Antibody Fv variants against a gammaproteobacterial Arm DNA-binding domain-containing protein

The binder covered a surface made of the target's N-terminal segment, a short helix and the loop after it, a nearby strand, and the start of a later helix. The target was an Arm DNA-binding domain-containing protein from Gammaproteobacteria, possibly just one domain of it. All structures and binding outcomes here were computer predictions, not measurements.

Target sequence: MQKSFRFTNSSIKALPANTDTKSTELEVSDTEVIGLKCLSGRTGNKRFLLRYTFHGTKKSISIGRFPEIDVGTARQIARRHKEAIALGNDPKAERDNYRAMPTLSEFFHLTYVPFIKRHKKS

Starting Fv: VH: QVQLVQSGAEVKKPGASVKVSCKASGYTFTSYAMNWVRQAPRQGLEWMGMIYPNSGKARYAQKFKDRVTMTRDTSTSTVYMELSSLRSEDTAVYYCARFGIGPDEHYEHYWGQGTLVTVSS VL: DIVMTQTPLSLSVTPGQPASISCRSSESLESIDGPIDLYWYLHKPGQPPQLLIYLASERASGVPDRFSGSGSGTDFTLKISRVEAEDVGVYYCMQDSGFLSTFGGGTKVEIK

In silico complex, binder last:
Amino acid sequence: MQKSFRFTNSSIKALPANTDTKSTELEVSDTEVIGLKCLSGRTGNKRFLLRYTFHGTKKSISIGRFPEIDVGTARQIARRHKEAIALGNDPKAERDNYRAMPTLSEFFHLTYVPFIKRHKKS
Amino acid sequence: QVQLVQSGAEVKKPGASVKVSCKASGYTFTSYAMNWVRQAPRQGLEWMGMIYPNSGKARYAQKFKDRVTMTRDTSTSTVYMELSSLRSEDTAVYYCARFGIGPDEHYEHYWGQGTLVTVSS
Amino acid sequence: DIVMTQTPLSLSVTPGQPASISCRSSESLESIDGPIDLYWYLHKPGQPPQLLIYLASERASGVPDRFSGSGSGTDFTLKISRVEAEDVGVYYCMQDSGFLSTFGGGTKVEIK
Repeated sequence: MQKSFRFTNSSIKALPANTDTKSTELEVSDTEVIGLKCLSGRTGNKRFLLRYTFHGTKKSISIGRFPEIDVGTARQIARRHKEAIALGNDPKAERDNYRAMPTLSEFFHLTYVPFIKRHKKS
Repeated sequence: QVQLVQSGAEVKKPGASVKVSCKASGYTFTSYAMNWVRQAPRQGLEWMGMIYPNSGKARYAQKFKDRVTMTRDTSTSTVYMELSSLRSEDTAVYYCARFGIGPDEHYEHYWGQGTLVTVSS
Repeated sequence: DIVMTQTPLSLSVTPGQPASISCRSSESLESIDGPIDLYWYLHKPGQPPQLLIYLASERASGVPDRFSGSGSGTDFTLKISRVEAEDVGVYYCMQDSGFLSTFGGGTKVEIK
């Protein structure tokens, strides 16, 4: 099976489910945006990620799940990450730092809701 | 050469089930999704669903989700479509089809010859 | 499910004259850097459907250059510059931009 080709939504849909017991996902590469990958899971679910090298270290960052993120959107996101890399920024490191900050909703759930649950009568 | 050969025509009564087969040859059976499409005389083409032959996992159009089951036998390179609780509206020609291009960038499609299923009292 | 609406339902065309078939999707099939997974088929009596156009505008192998596809967003068109007797049949658009495929309702083309 060819592992590198120009992605279309039809070709992403057509990728087989992964049945290899030694890996969790079948991986293919887009020829239009270098580093953009599609991963096909055991049920045929599809997701996109970008593989890149940053300061000599191989890294990856998830993009999203097909079809909510289609080929065009995946390419836009991948190009945005590649622009950040070209400017000397690591998009994985930036996403991890941003996600470590709680939102108001997350702060409420991480701190307030568990506190209320511990002090409620049974 | 890629060929999709379907089972023969069937006549069924309302409430019965039908199971249509599609035998594939001329390519790696497990590398491509297989689709089922029907053409009713008054309804045009309808996509029913698809199956991944390597895993046996299927996805169905919402209209058929509760009545259709797609399966395969990798040892015979054959896919099956079973439609239950048949009604007169299910009278149609049923096609298996390998749509679109797998990861090798082929924009070719292949269709079975069609299977006429007639549902009548 | 993405609904595909075709117009007209039928065409009666004098041989040698042009024909135009419209297909509209309930959701956009286009993104900025993406392919348009929109396909045109001809279904002739007694034969399986035949692919004419893939990715909205590309002619399939062996399809005459009198067939052309165009469009973007939600609106797509198949044009036949000069209709010939062999072009008789029902034309369908199909979208394949997610896991579910959907066909348009079809446009019957006949010769006057």

Numbering is sequential along each chain. Binder residues are marked VH or VL, and unmarked residues belong to the target. Each trial was built on and compared with the baseline, the best design up to that point.

Trial 1 made three VL swaps: S to T at position 31, D to I at position 33 and S to K at position 97. Predicted affinity fell sharply, and the variant could not be placed reliably on the target. VL D33 had formed a salt bridge with R79, which isoleucine cannot do, while both serines had only grazed the surface. The lost charge was therefore a plausible cause.

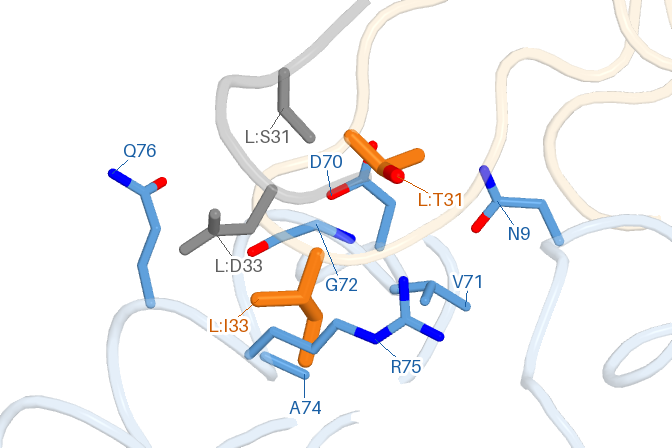
VL D to I at position 33 and S to T at position 31, overlaid on the earlier pose near target D70, R75 and Q76, with old side chains gray, new ones orange and target residues blue. Only one of the repeated predictions is pictured each time, with dashes for its possible hydrogen bonds; the text counts only contacts that most of the models share.

Trial 2 swapped VH D to G at position 104 and VL F to W at position 99. Predicted affinity rose, and this became the baseline. In CDR-L3, the tryptophan kept the phenylalanine's contacts with F66 and P67 and lay against K13 and N45 in place of K46. VL G98 took over a backbone hydrogen bond to K13, and VH R59 gained a hydrogen bond to N45. The glycine gave up most contact with Q2. The larger ring may have filled its site better, though neither swap was tested alone.

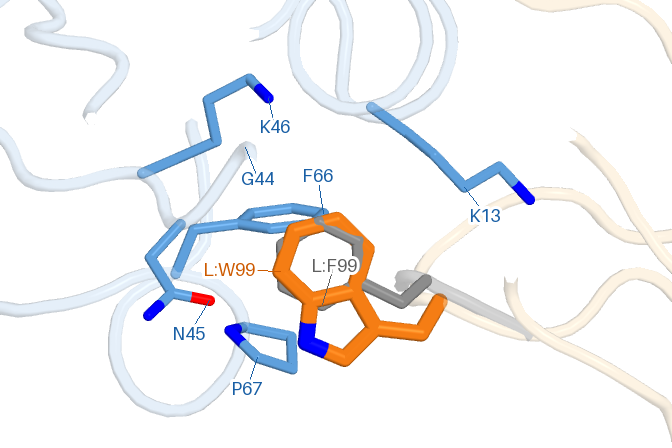
VL F to W at position 99, among target K13, N45, F66 and P67.

Trial 3 paired VH G to L at position 100 with VL W to L at position 99, and predicted affinity fell steeply. No dependable complex emerged. Leucine probably covered less of F66 and P67 than the ring had, and a side chain at VH position 100 may have crowded S10 and A14.

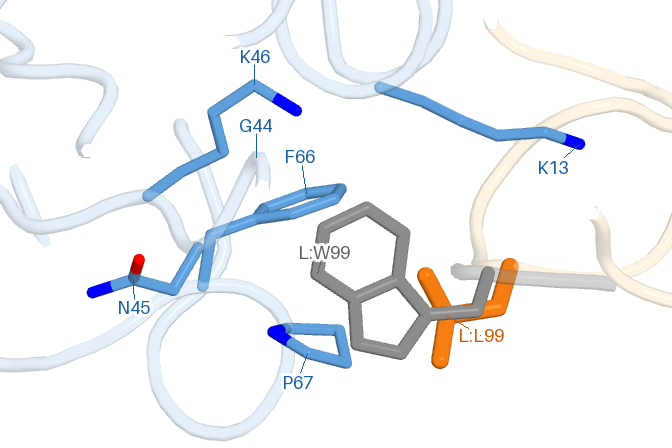
VL W to L at position 99, beside target K13, F66 and P67.

Trial 4 combined VH A to R at position 33, VH S to L at position 55 and VL W to S at position 99. A large fall in predicted affinity followed, with the binding mode left uncertain. The backbone of VH A33 had hydrogen-bonded to that of A14, suggesting little room for arginine, and serine offered none of the tryptophan's broad surface.

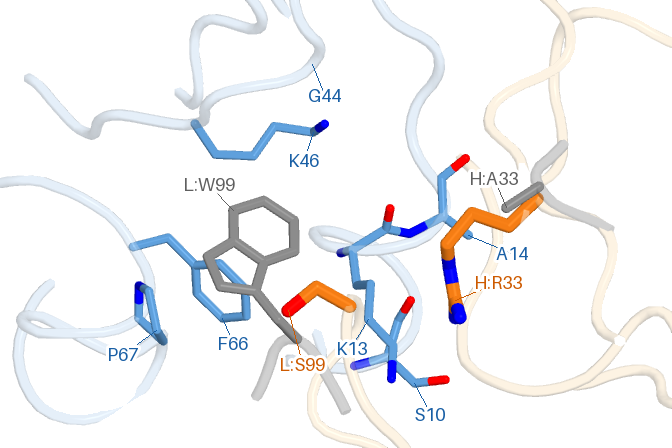
VL W to S at position 99 and VH A to R at position 33, overlaid on the earlier pose near target K13, A14 and F66.

In trial 5, VH P to S at position 103 accompanied VL W to A at position 99. Predicted affinity fell far below the baseline's. There was no trustworthy structure to inspect, but both swaps removed rings that had rested on nonpolar target residues: the proline on F5, the tryptophan on F66 and P67.

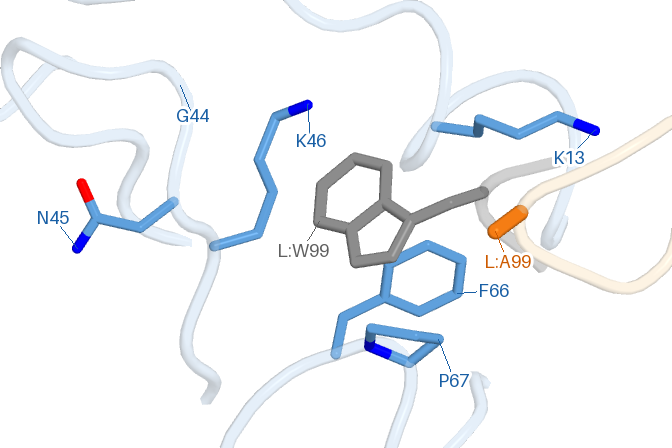
VL W to A at position 99, facing target K13, F66 and P67.

Trial 6 changed VH S to I at position 31, VH Y to W at position 107 and VL G to A at position 34. Predicted affinity fell heavily, and the Fv found no convincing placement. The original residues had lain against M1, against T8, and loosely beside G72 and R75, respectively. Each swap added bulk, so crowding was one possible explanation.

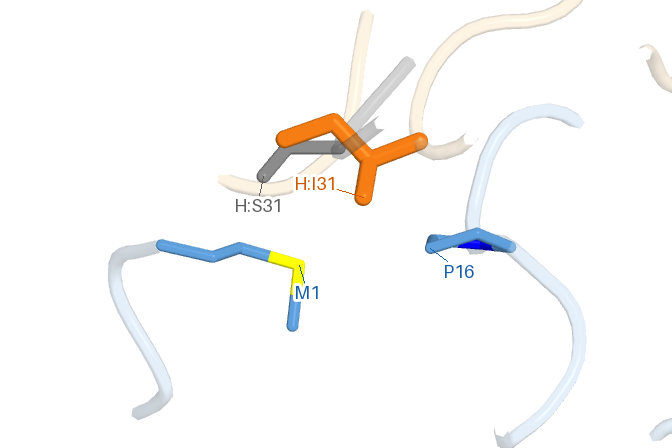
VH S to I at position 31, near target M1 and P16.

Trial 7 brought VH K to D at position 57 and VL S to K at position 97. Predicted affinity rose, and both were carried forward. VL K97 formed a salt bridge with D70, where the serine had only brushed N9 and F66. VH D57 settled against T43, and an acid may have suited that region, with basic R42 and K46 close in sequence. The same lysine had appeared in trial 1, which suggested that its companions caused that fall.

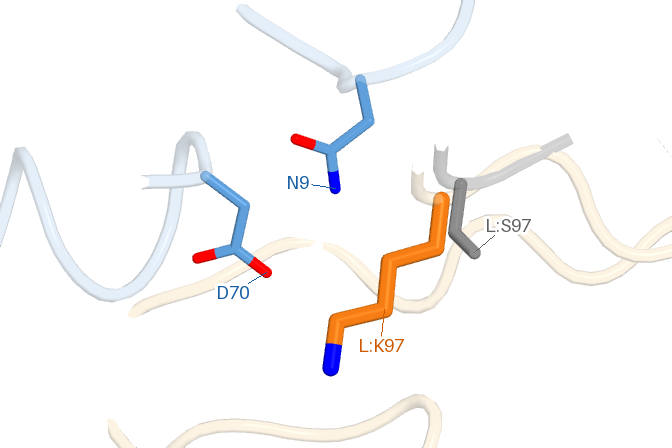
VL S to K at position 97, with target N9 and D70.

Trial 8 swapped VH S to N at position 31, VH P to S at position 103 and VL W to A at position 99. The result was a steep fall in predicted affinity. VL A99 only skimmed K13 and P67, no longer reaching N45, K46 or F66, and VL S101 lost its hydrogen bond to K13. VH S103 lost the proline's contact with Q2, while VH N31 stayed peripheral. The emptied tryptophan site seemed the likeliest cause.

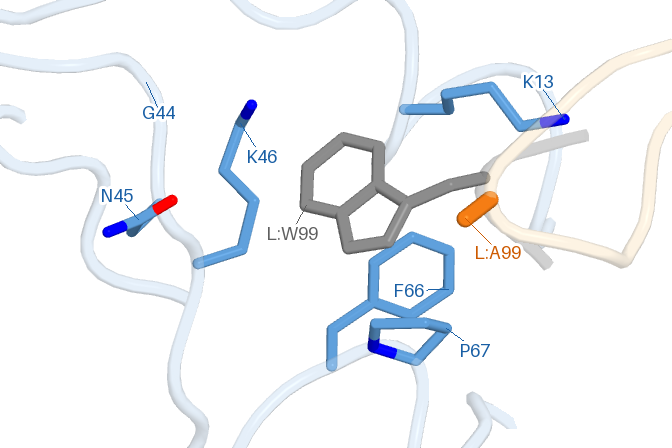
VL W to A at position 99, amid target K13, N45, K46, F66 and P67.

With VH N to F at position 54 and VH G to T at position 104 in trial 9, predicted affinity fell sharply. The phenylalanine still touched T19 but could not repeat the asparagine's hydrogen bond to the A17 backbone. VH A33 also lost its hold on A14, although VH P103 gained contact with F5. The threonine only grazed Q2, as glycine had. Lost bonding to the target backbone may have explained the fall.

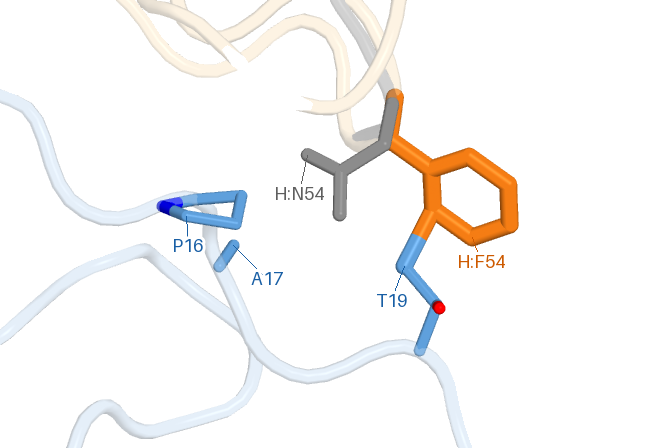
VH N to F at position 54, alongside target P16, A17 and T19.

Trial 10 introduced VH Y to W at position 52, VH I to Q at position 101 and VL P to H at position 35. Predicted affinity fell by a wide margin. The new residues added hydrogen bonds to the L15 backbone, T8 and N9, respectively. However, the tyrosine's bond to K46 disappeared, as did those from VH A33 and VL D37 to the backbones of A14 and N9. VL D33 lost its R79 salt bridge and sat near the like-charged E32. The new bonds apparently did not repay this disruption.

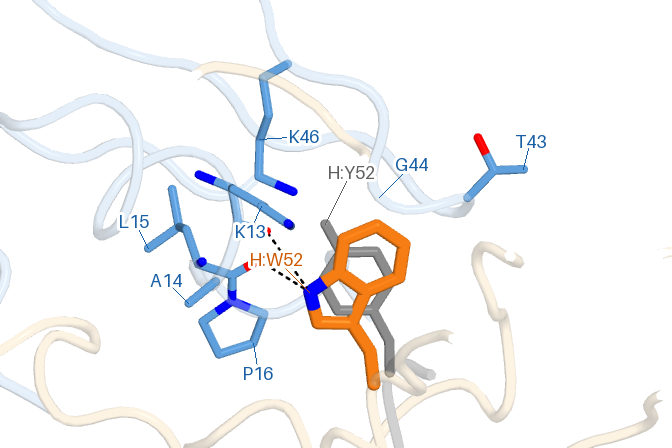
VH Y to W at position 52, among target K13, L15, P16, G44 and K46.

Trial 11 changed VL P to N at position 35 and VL W to L at position 99. Predicted affinity fell greatly, leaving no reliable bound structure. The proline had nestled against T8 and V71, so nonpolar contact was probably weakened there as well as at F66 and P67.

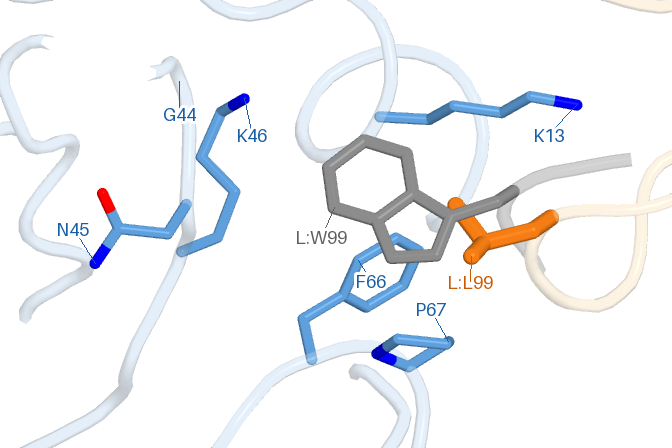
VL W to L at position 99, near target K13, F66 and P67.

Trial 12 combined VH P to D at position 103, VL Y to H at position 54 and VL L to Y at position 100. Predicted affinity rose, giving a new baseline. In CDR-H3, VH D103 lay against F5, hydrogen-bonded to the R6 backbone and used its own backbone to bond with Q2. VH I101 shifted from S11 to the nonpolar F5, A14 and L15. VL H54, in the framework, made no consistent contact, and VL Y100 only brushed K13. A better-seated CDR-H3 was a plausible reason, but no single swap could be credited.

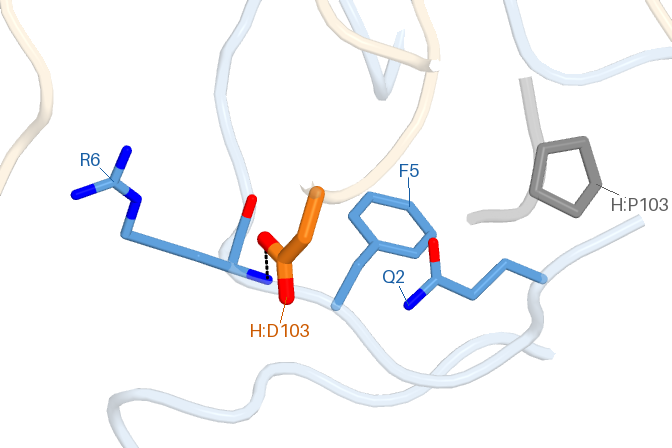
VH P to D at position 103, with the old binder overlaid on the new pose, by target Q2, F5 and R6.

Trial 13 swapped VH S to G at position 55 and VH Y to D at position 107, and predicted affinity fell steeply. The aspartate lost the tyrosine's contact with T8, while VH position 55 remained marginal. VH A33 and VH Y52 came away from A14 and L15, respectively. These losses seemingly outweighed new hydrogen bonds from VL D37 and VL Y39 to S10.

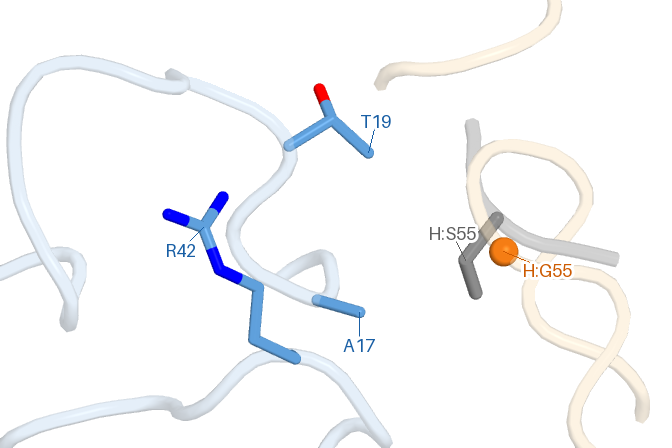
VH S to G at position 55, near target A17, T19 and R42.

Trial 14 paired VH D to G at position 103 with VL Y to F at position 100. Predicted affinity held about level, and the baseline stayed. The glycine kept only a faint contact with R6, VH I101 left L15, and VL F100 grazed K13 as the tyrosine had. The lost contacts did not explain a level result, and the aspartate's hydrogen bonds may have been dispensable.

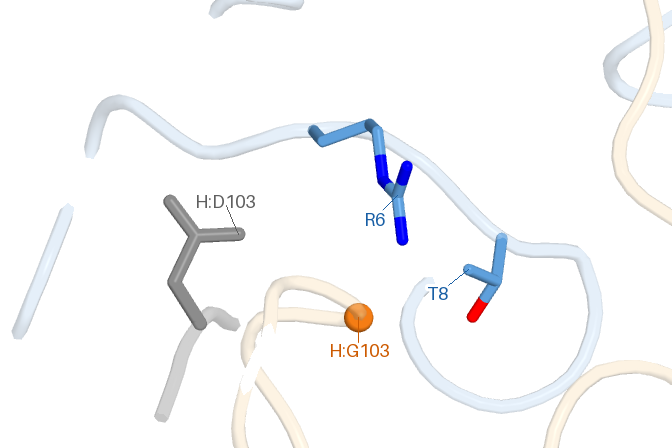
VH D to G at position 103, with the old binder overlaid on the new pose, by target R6 and T8.

Trial 15 changed VL E to K at position 58 and VL W to V at position 99. Predicted affinity fell sharply. The lysine replaced a salt bridge to R6 with a close approach of positive charges. The valine kept the backbone hydrogen bond to K13 and contact with P67, but no longer lay against K13 or F66, and VH H106 left Q2. Repulsion and lost packing probably both contributed.

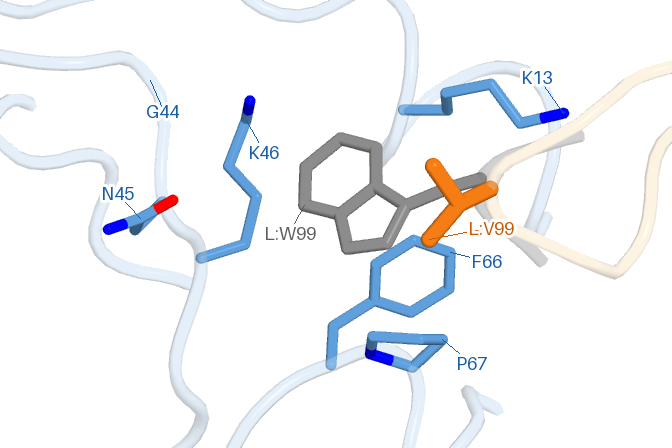
VL W to V at position 99, beside target K13, F66 and P67.

The best design overall came from trial 12 and included the swaps from trials 2 and 7. Its predicted affinity was far above the starting design's, and its interface was modelled with confidence.

Final Fv: VH: QVQLVQSGAEVKKPGASVKVSCKASGYTFTSYAMNWVRQAPRQGLEWMGMIYPNSGDARYAQKFKDRVTMTRDTSTSTVYMELSSLRSEDTAVYYCARFGIGDGEHYEHYWGQGTLVTVSS VL: DIVMTQTPLSLSVTPGQPASISCRSSESLESIDGPIDLYWYLHKPGQPPQLLIHLASERASGVPDRFSGSGSGTDFTLKISRVEAEDVGVYYCMQDKGWYSTFGGGTKVEIK

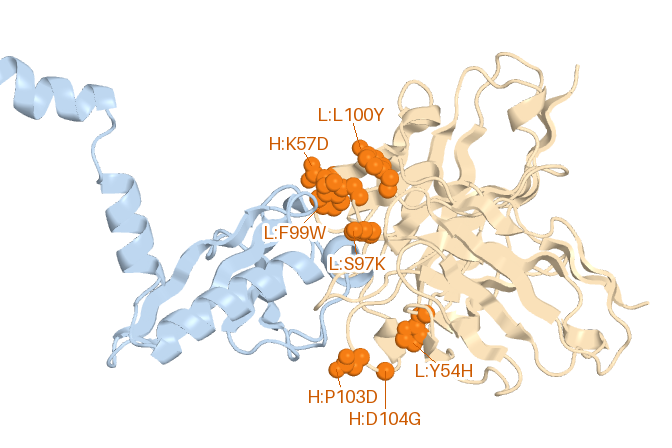
The final complex, with the target pale blue, the binder pale orange and side chains that differ from the start as orange spheres.

The predictions favored a binder that enclosed the short helix around K13. That meant a large aromatic at VL position 99, preferably tryptophan, against F66 and P67, with VH Y52 along L15 and P16 and a small VH A33 next to A14. VL D96 paired with K13, VL D37 and VH N54 hydrogen-bonded to the target backbone, and the rings of VH Y107 and VL P35 covered T8. Further out, the preferred designs matched charges: VL D33 with R79, VL E58 with R6 and VL K97 with D70. VH position 103 and VL position 100 appeared more tolerant.

The predictions disfavored shrinking VL W99, removing or reversing paired charges, adding bulk near A14, and trading established backbone bonds for new polar contacts. Every trial changed several residues, so each of these preferences remained an inference.